# Side-chain substitutions in a minibinder against a WYL domain-containing protein

The target was a WYL domain-containing protein from Gammaproteobacteria.

Target sequence: MGYMSLSSPDEESRIIASHTLVCTPLRWHVRAYCEKNRAFRDFVLSRFRRINGLEGDADFTKADDKRWNNKIDIVLVPDSRLTDYQKAIIAYDYNMQEGKRVFSVRSALVPYAVQALNLDLTKIEARPQAQQLMVANLDEVRCHAF

Starting minibinder sequence: GPYSFKSEKERNEIIEKLAKIIAKREGWKNVKVIIKPNRVLVENSKGEIAAQSAFAPPQKDGSFIKELVDPKKSSFLQ

The predicted pose of the binder on its target:
């Protein structure tokens, strides 16, 4: 684990115990235990300008990060309002098997996976052709996205 | 989406420093940090990959889910 201090001109310094660098389509984060918050959080690297290694042992490690160590499925299906022909096209475009595409994602990474898949978990488009996809296990995914 | 760092050099310096701090905490010495566009590898003195960054959602080769969010791959309903 990387015990360190992160700081920037615009934000309060943080004492964190980093365990994983994460690359998402939009930006780099570090997943770490935050001493101030007493919780694991994601820290956007572009917001920090100074990183100082610190001596000492962190209270918590990567193994203690429950959201990092739990995976859930994101189950995508064609919008139920589409015709069977349109659903077949969507299934082909998204390389579905048995009418679905399944992504196994760490709970901690669900928000970024939702962004990468261009999903809106709060609103369904009025036109099924604009919607195209639905999340078959929406309630489960929501619990991990927020 | 674009990175919000002011330069690629600034990004890589921060990533390298962070990767080395984590590696030192894990007891690895004399590591080489290899920065690629979408991942970071930490190589030990024997040339073995000791660690790498994670990607979201997970892909075997570290690629993004570009195929699913690329409109050109779903052209029929555009």
């Amino acid at each position: 684990m990387g015990y360190m201090s992160l700081s920037s001109p615009d934000e309060e310094s943080r004492i964190i115990a980093s365990h994983t660098l994460v690359c998402t389509p939009l930006r780099w984060h570090v997943r770490a235990y935050c001493e101030k918050n007493r919780a694991f959080r994601d820290f956007v690297l572009s917001r920090f300008r100074r990183i100082n290694g610190l001596e000492g042992d962190a209270d918590f490690t990567k193994a203690d990060d429950k959201r990092w160590n739990n995976k859930i499925d994101i189950v995508l299906v064609p919008d139920s309002r589409l015709t069977d022909y349109q659903k077949a096209i969507i299934a082909y475009d998204y390389n579905m098997q048995e009418g679905k595409r399944v992504f196994s994602v760490r709970s901690a990474l669900v928000p970024y996976a939702v962004q990468a898949l261009n999903l809106d978990l709060t609103k369904i488009e009025a036109r099924p052709q604009a919607q195209q996809l639905m999340v078959a296990n929406l309630d489960e995914v929501r619990c991990h996205a927020f | 989406g674009p990175y919000s760092f002011k330069s690629e050099k600034e990004r890589n310096e921060i990533i390298e420093k962070l990767a080395k701090i984590i590696a030192k905490r894990e007891g690895w010495k004399n590591v080489k940090v290899i920065i690629k566009p979408n991942r970071v590898l930490v190589e030990n003195s024997k040339g073995e990959i000791a660690a790498q960054s994670a990607f979201a959602p997970p892909q075997k080769d570290g690629s993004f889910i570009k195929e699913l969010v690329d409109p050109k791959k779903s052209s029929f309903l555009q």

All structures and changes in binding described here were computed from modelled interfaces, and none was measured.

1. The predicted effect of V40N with A56V was weaker binding, and the starting design remained the baseline. Binder Val40 had rested against target Trp28, while Ala56 lay at the fringe of target Thr24, Leu109 and Tyr112. A polar amide may have suited the tryptophan poorly, or valine may have crowded position 56, but the variant could not be placed reliably enough to tell.

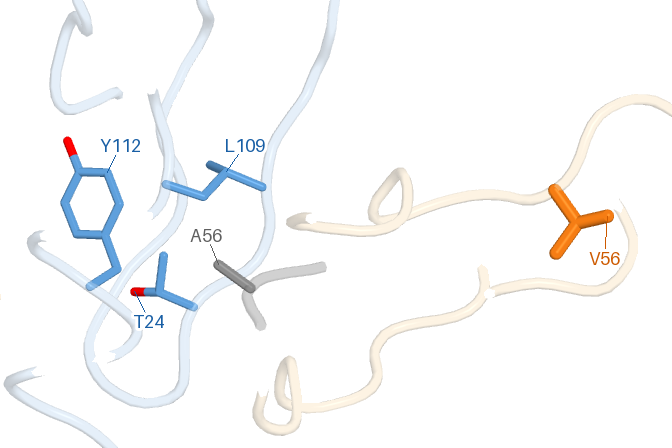
A56V near target Thr24, Leu109 and Tyr112, with the variant laid onto the earlier pose (old side chain gray, new orange, target residues blue). These views use one predicted model apiece and draw its polar contacts as dashes; the description keeps to bonds found in a majority of the models.

2. According to the prediction, Q52V made the binder far better at holding the target, and it entered the baseline. Gln52 had lacked a stable contact, whereas Val52 formed a main-chain hydrogen bond with target Leu21. The pose shifted, bringing binder Val40 against Leu21 and Ile15 against target Leu45. Valine favors extended backbones, so it probably helped this segment pair with the target's strand.

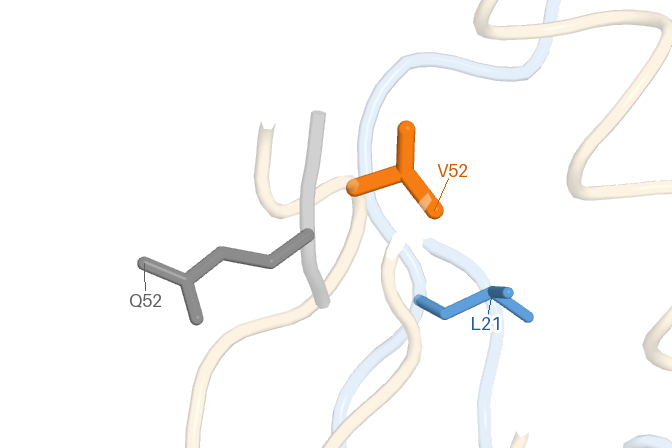
Q52V beside target Leu21.

3. With S53V, A54R and D61N in place, predicted binding fell sharply, and all were discarded. Binder position 53 exchanged target Leu21 and Trp28 for Thr20 and Trp68. Arg54 lost alanine's main-chain hydrogen bonds to target Leu21 and Cys23, while position 61 stayed peripheral. The larger side chains plausibly disturbed the strand pairing.

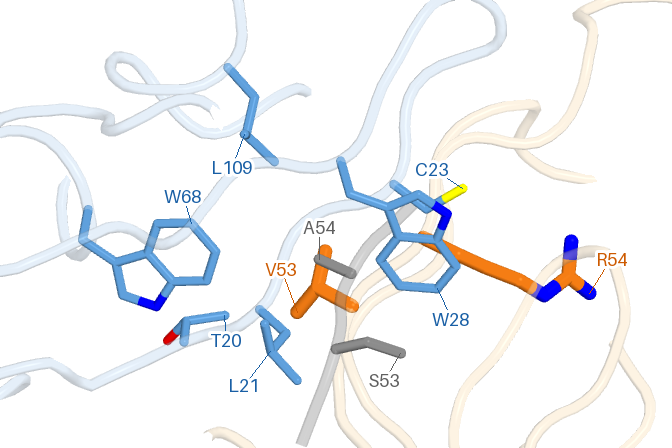
S53V and A54R with target Thr20, Leu21, Cys23, Trp28 and Trp68.

4. The R25Y substitution compromised predicted affinity and was not kept. Arg25, in the binder's helix, had lain against target Ala17 and hydrogen-bonded to the backbone of Ser18. Tyrosine reached target Met1 and Gly2 instead, and binder Ile15 and Leu18 lost hydrophobic contacts, suggesting a less well seated helix.

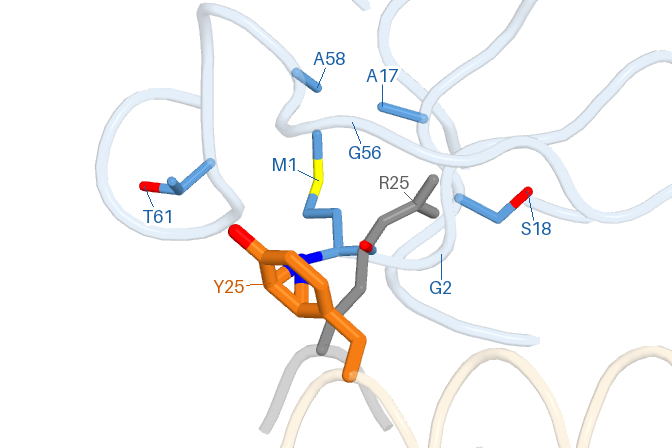
R25Y with target Met1, Gly2, Ala17 and Ser18.

5. The R25K variant was expected to bind more weakly than the baseline and was also dropped. Lysine preserved the charge and the bond to target Ser18 but lost the packing on Ala17, and binder Ile15 again left target Leu45. Positive charge alone therefore seemed insufficient, and arginine's reach and flat guanidinium group may have mattered.

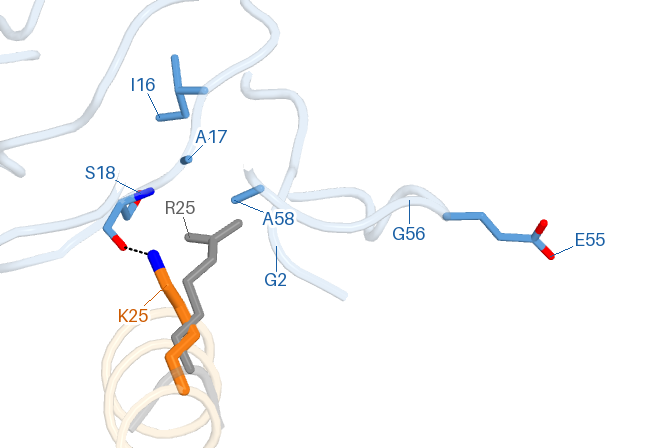
R25K near target Ala17 and Ser18.

6. The expected effect of K17A, S75K and F76L was little change in binding, so the baseline stood. Binder Lys17 had only grazed target Ile51, and alanine gave up that contact. Lys75 brushed target Ile89 and Asp93, while neither residue at position 76 held a stable contact. There was apparently little to lose here.

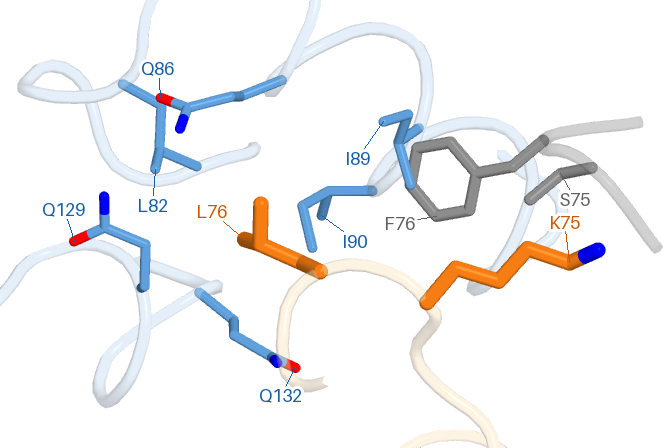
F76L and S75K near target Gln86, Ile89 and Ile90, with the old binder laid onto the new pose.

7. According to the prediction, Y3P with F64V made the binder better at holding the target, and both were carried forward. Pro3 retained tyrosine's backbone hydrogen bond to target Ser46 and its packing on Arg47, trading Met4 for closer contact with Ser46. Val64 settled against target Ser104, whereas phenylalanine had only skimmed Phe103. Proline may have stiffened the binder's N-terminal loop, although neither substitution was tested alone.

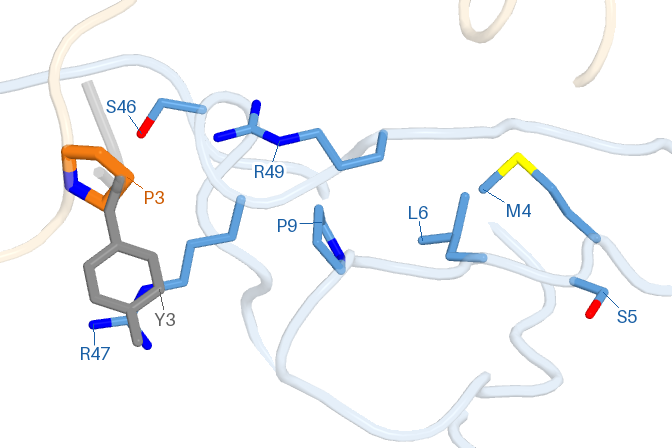
Y3P near target Met4, Ser46 and Arg47.

8. With F55V, V64F and K66I in place, computed binding fell, and the baseline was retained. Phe64 and Ile66 both gained packing around target Phe103. However, Val55 largely lost phenylalanine's contact with target Cys23, and binder Pro57 and Pro58 left target Pro25 and Phe103, respectively. The new hydrophobic contacts seemingly failed to offset these losses.

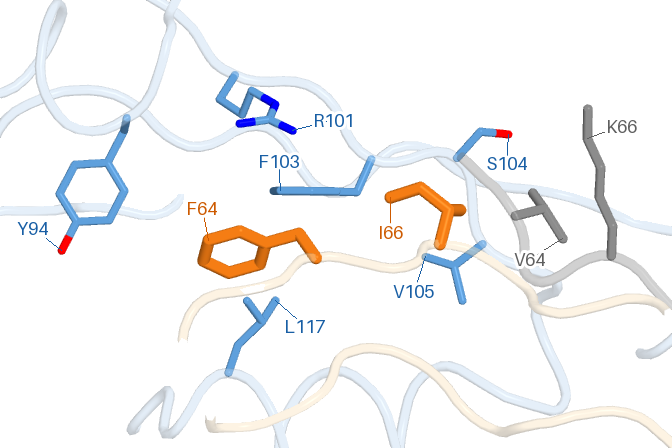
V64F and K66I near target Phe103, Ser104, Val105 and Leu117, with the old binder laid onto the new pose.

9. The I15L, L18F and I65D substitutions boosted predicted affinity and joined the baseline. Leu15 added target Leu21 to the existing contacts with Trp28 and Leu45. Phe18 kept target Leu21, Val30, Leu45, Phe48 and Ile51, exchanging Met4 for Met1. Position 65 had no lasting contact before or after. The helix may have fitted this hydrophobic patch more closely, but no single substitution could be credited.

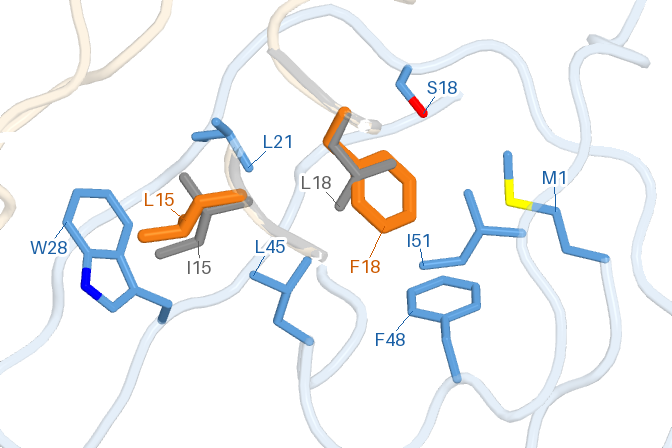
L18F and I15L against target Leu21, Trp28, Leu45, Phe48 and Ile51.

10. The S53W variant was expected to bind far more weakly than the baseline and was rejected. Like serine, tryptophan touched target Leu21 and Trp28, but the pose moved, and binder Val52 and Ala54 lost their main-chain hydrogen bonds to the target. The bulky indole probably wedged the strands apart.

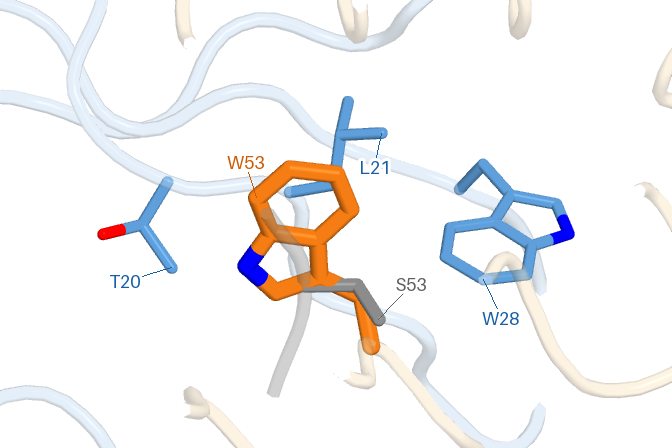
S53W with target Thr20, Leu21 and Trp28.

11. The modelled effect of L15H with V40I was weaker binding, and neither was kept. His15 still met target Trp28 and Leu45 but no longer Leu21, while Ile40 had the same partners as valine. A polar imidazole in hydrophobic surroundings was a plausible cause, although crowding by isoleucine could not be excluded.

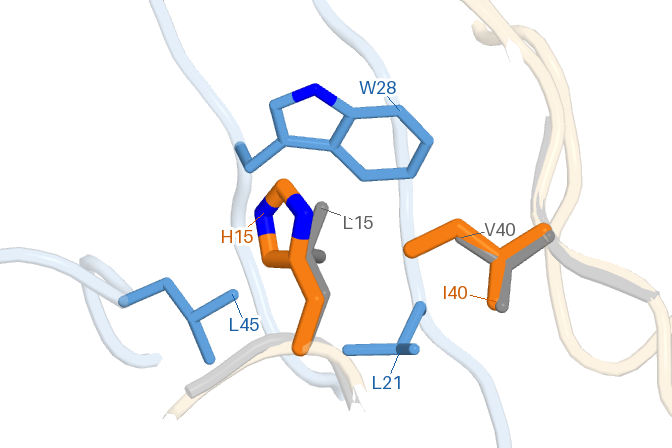
L15H and V40I with target Leu21, Trp28 and Leu45.

12. According to the prediction, R11Y with A19M made the binder far worse at holding the target, and the pair was discarded. Both positions had made only glancing contact. Tyr11 now hydrogen-bonded to the backbone of target Trp28 and packed on Trp28 and Leu45, while Met19 reached Leu21. Yet binder Phe5 left target Leu45 and Ser46, and Val52 lost its bond to Leu21, suggesting that the added bulk displaced more valuable interactions.

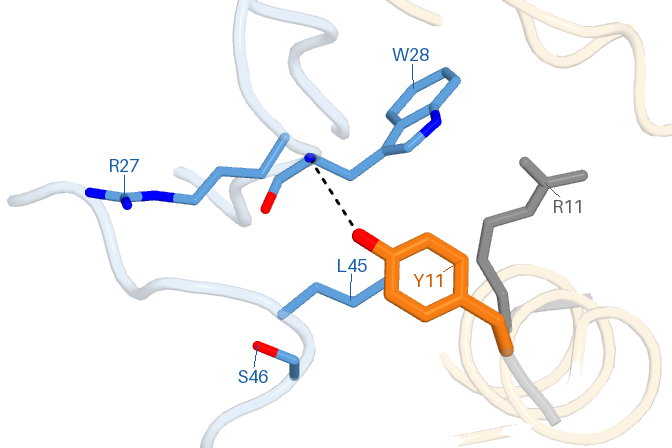
R11Y near target Arg27, Trp28, Leu45 and Ser46.

13. With F18L and N38D in place, predicted binding stayed about level, leaving the baseline unchanged. Leu18 held target Leu21, Val30 and Ile51 but relinquished Met1, Leu45 and Phe48, and Asp38 sat more loosely on target Cys23 than asparagine had. An aromatic ring at binder position 18 thus appeared dispensable.

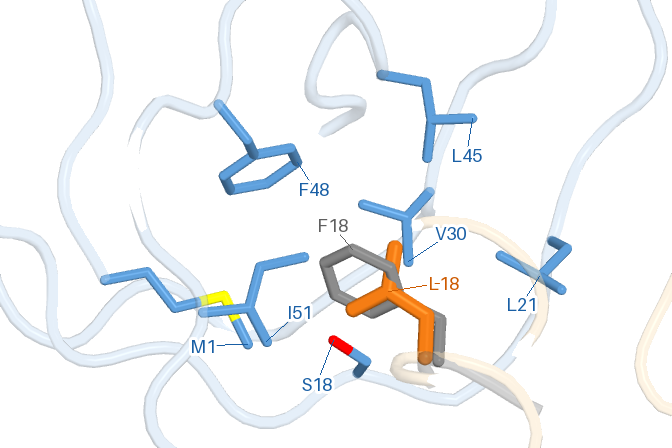
F18L among target Leu21, Val30, Leu45, Phe48 and Ile51.

14. The S4T, R39E and L77K substitutions largely spared predicted affinity and were not adopted. Binder positions 4 and 39 remained at the margins of target Ser46 and Trp28, respectively, and position 77 lost a faint contact with Lys62. Even a charge reversal was tolerated, presumably because these residues were so peripheral.

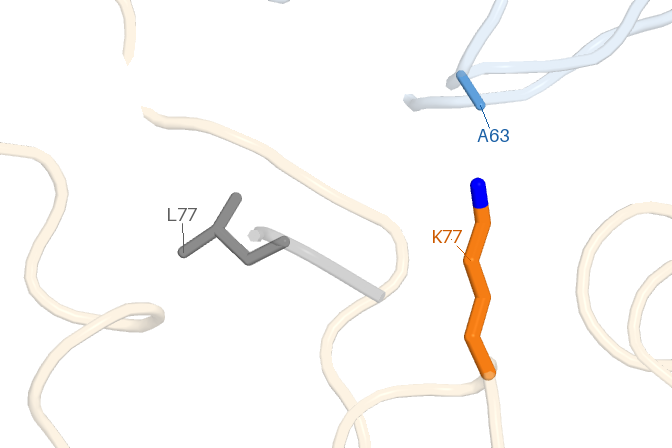
L77K near target Ala63, with the old binder laid onto the new pose.

15. The variant carrying S4G, K17I and L77F was expected to bind on par with the baseline, which was kept. Ile17 lay against target Ile51 as lysine had, perhaps because lysine's aliphatic stem already supplied that contact. Gly4 and Phe77, like their predecessors, only brushed target Ser46 and Lys62, respectively.

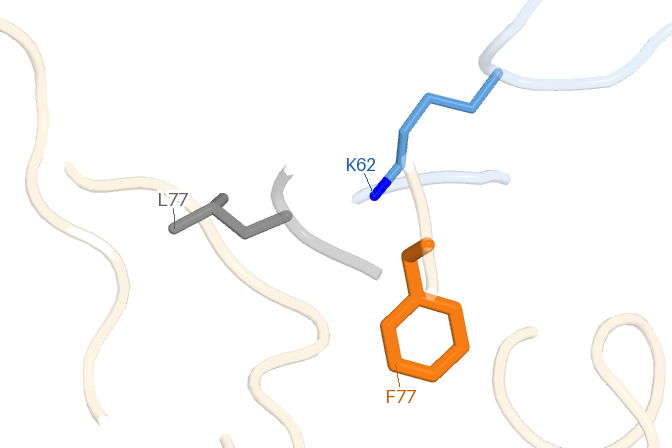
L77F beside target Lys62.

16. The predicted effect of F5M, L15G and V52L was weaker binding, so none was retained. Met5 lost phenylalanine's hold on target Leu45 and Ser46, Gly15 gave up most of leucine's packing, and Leu52 lacked the main-chain bond to target Leu21. The pose shifted, and any of these losses could have contributed.

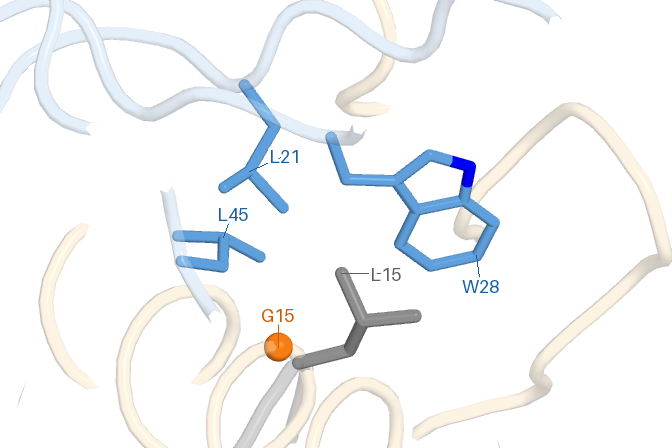
L15G with target Leu21, Trp28 and Leu45.

17. According to the prediction, P37G with F55Y left the binder no better or worse at holding the target, and the baseline stood. Binder position 37 remained marginal to target Trp28. Tyr55 rested on target Cys23 as phenylalanine had, suggesting that the ring supplied the contact and the hydroxyl added little.

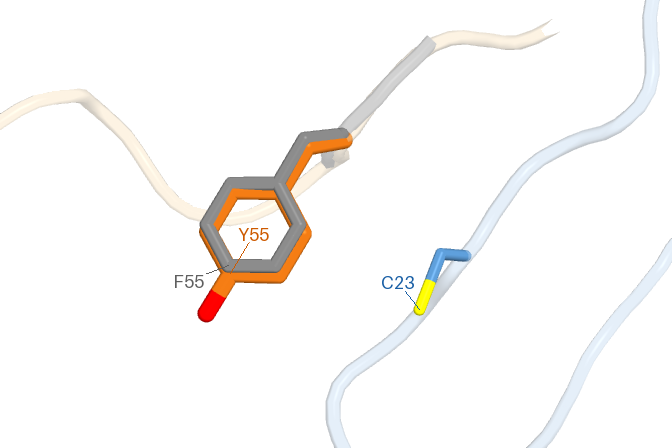
F55Y beside target Cys23.

18. With I14V in place, computed binding stayed about level, and isoleucine was retained. Valine still contacted target Leu45 and Ile51, so the extra carbon of binder Ile14 appeared unnecessary.

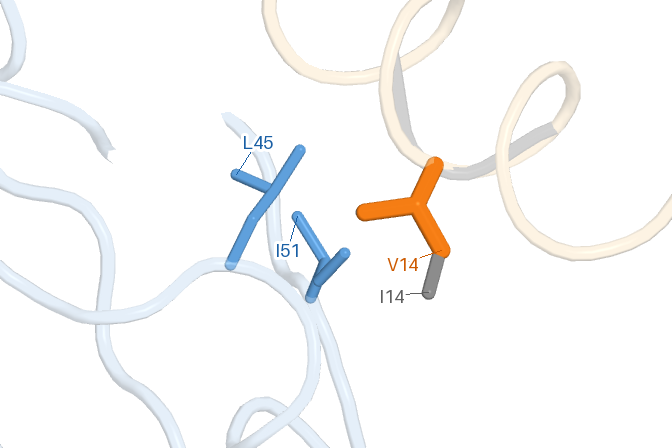
I14V with target Leu45 and Ile51.

19. The F5L, A19M and S53Y substitutions severely compromised predicted affinity and were rejected. Leu5 lost target Leu45 and Ser46, while Met19 pressed on target Leu21 and Tyr53 kept serine's partners, Leu21 and Trp28. The pose shifted, and binder Val52 and Ala54 lost their main-chain bonds to Leu21. This resembled round 10 and suggested crowding at position 53, although the other substitutions may have contributed.

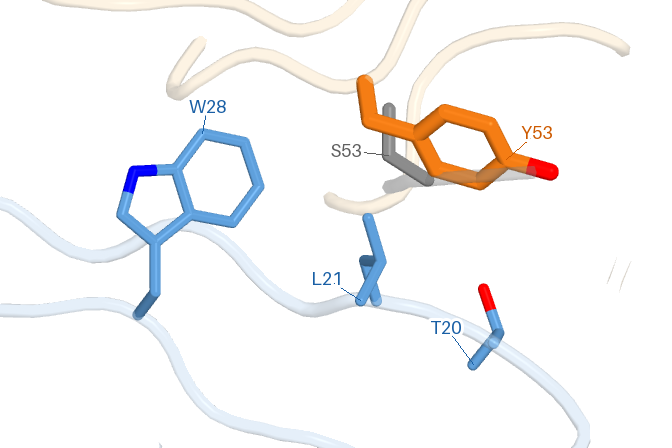
S53Y with target Thr20, Leu21 and Trp28.

The best design overall was that of round 9, which carried Y3P, I15L, L18F, Q52V, F64V and I65D. It had a confidently modelled interface and was predicted to bind far more strongly than the starting design.

Final sequence: GPPSFKSEKERNEILEKFAKIIAKREGWKNVKVIIKPNRVLVENSKGEIAAVSAFAPPQKDGSVDKELVDPKKSSFLQ

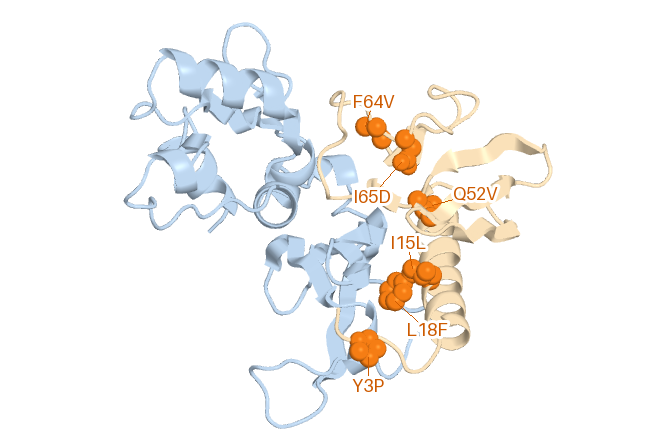
The final complex, with the target pale blue, the binder pale orange and side chains that differ from the start as orange spheres.

Overall, the predictions favored main-chain pairing of binder residues 52 to 56 with target Leu21 and Cys23. This segment did best with valine at 52, small residues at 53, 54 and 56, and an aromatic ring at 55. They also favored hydrophobic cover of target Leu21, Trp28, Leu45 and Ile51, provided by Phe5, isoleucine or valine at 14, Leu15, phenylalanine or leucine at 18, and Val40. Arginine was preferred at 25, beside target Ala17 and Ser18. Pro3 and Val64 were favored as a pair, whereas positions 4, 17, 37, 39 and 75 to 77 tolerated the changes tried.

The clearest feature to avoid was bulk at binder position 53. Variants that enlarged positions 11 and 19, replaced Phe5, or put polar residues at 15 or 40 were also disfavored, although only in combinations. In these models, new side-chain contacts did not compensate for disrupted strand pairing.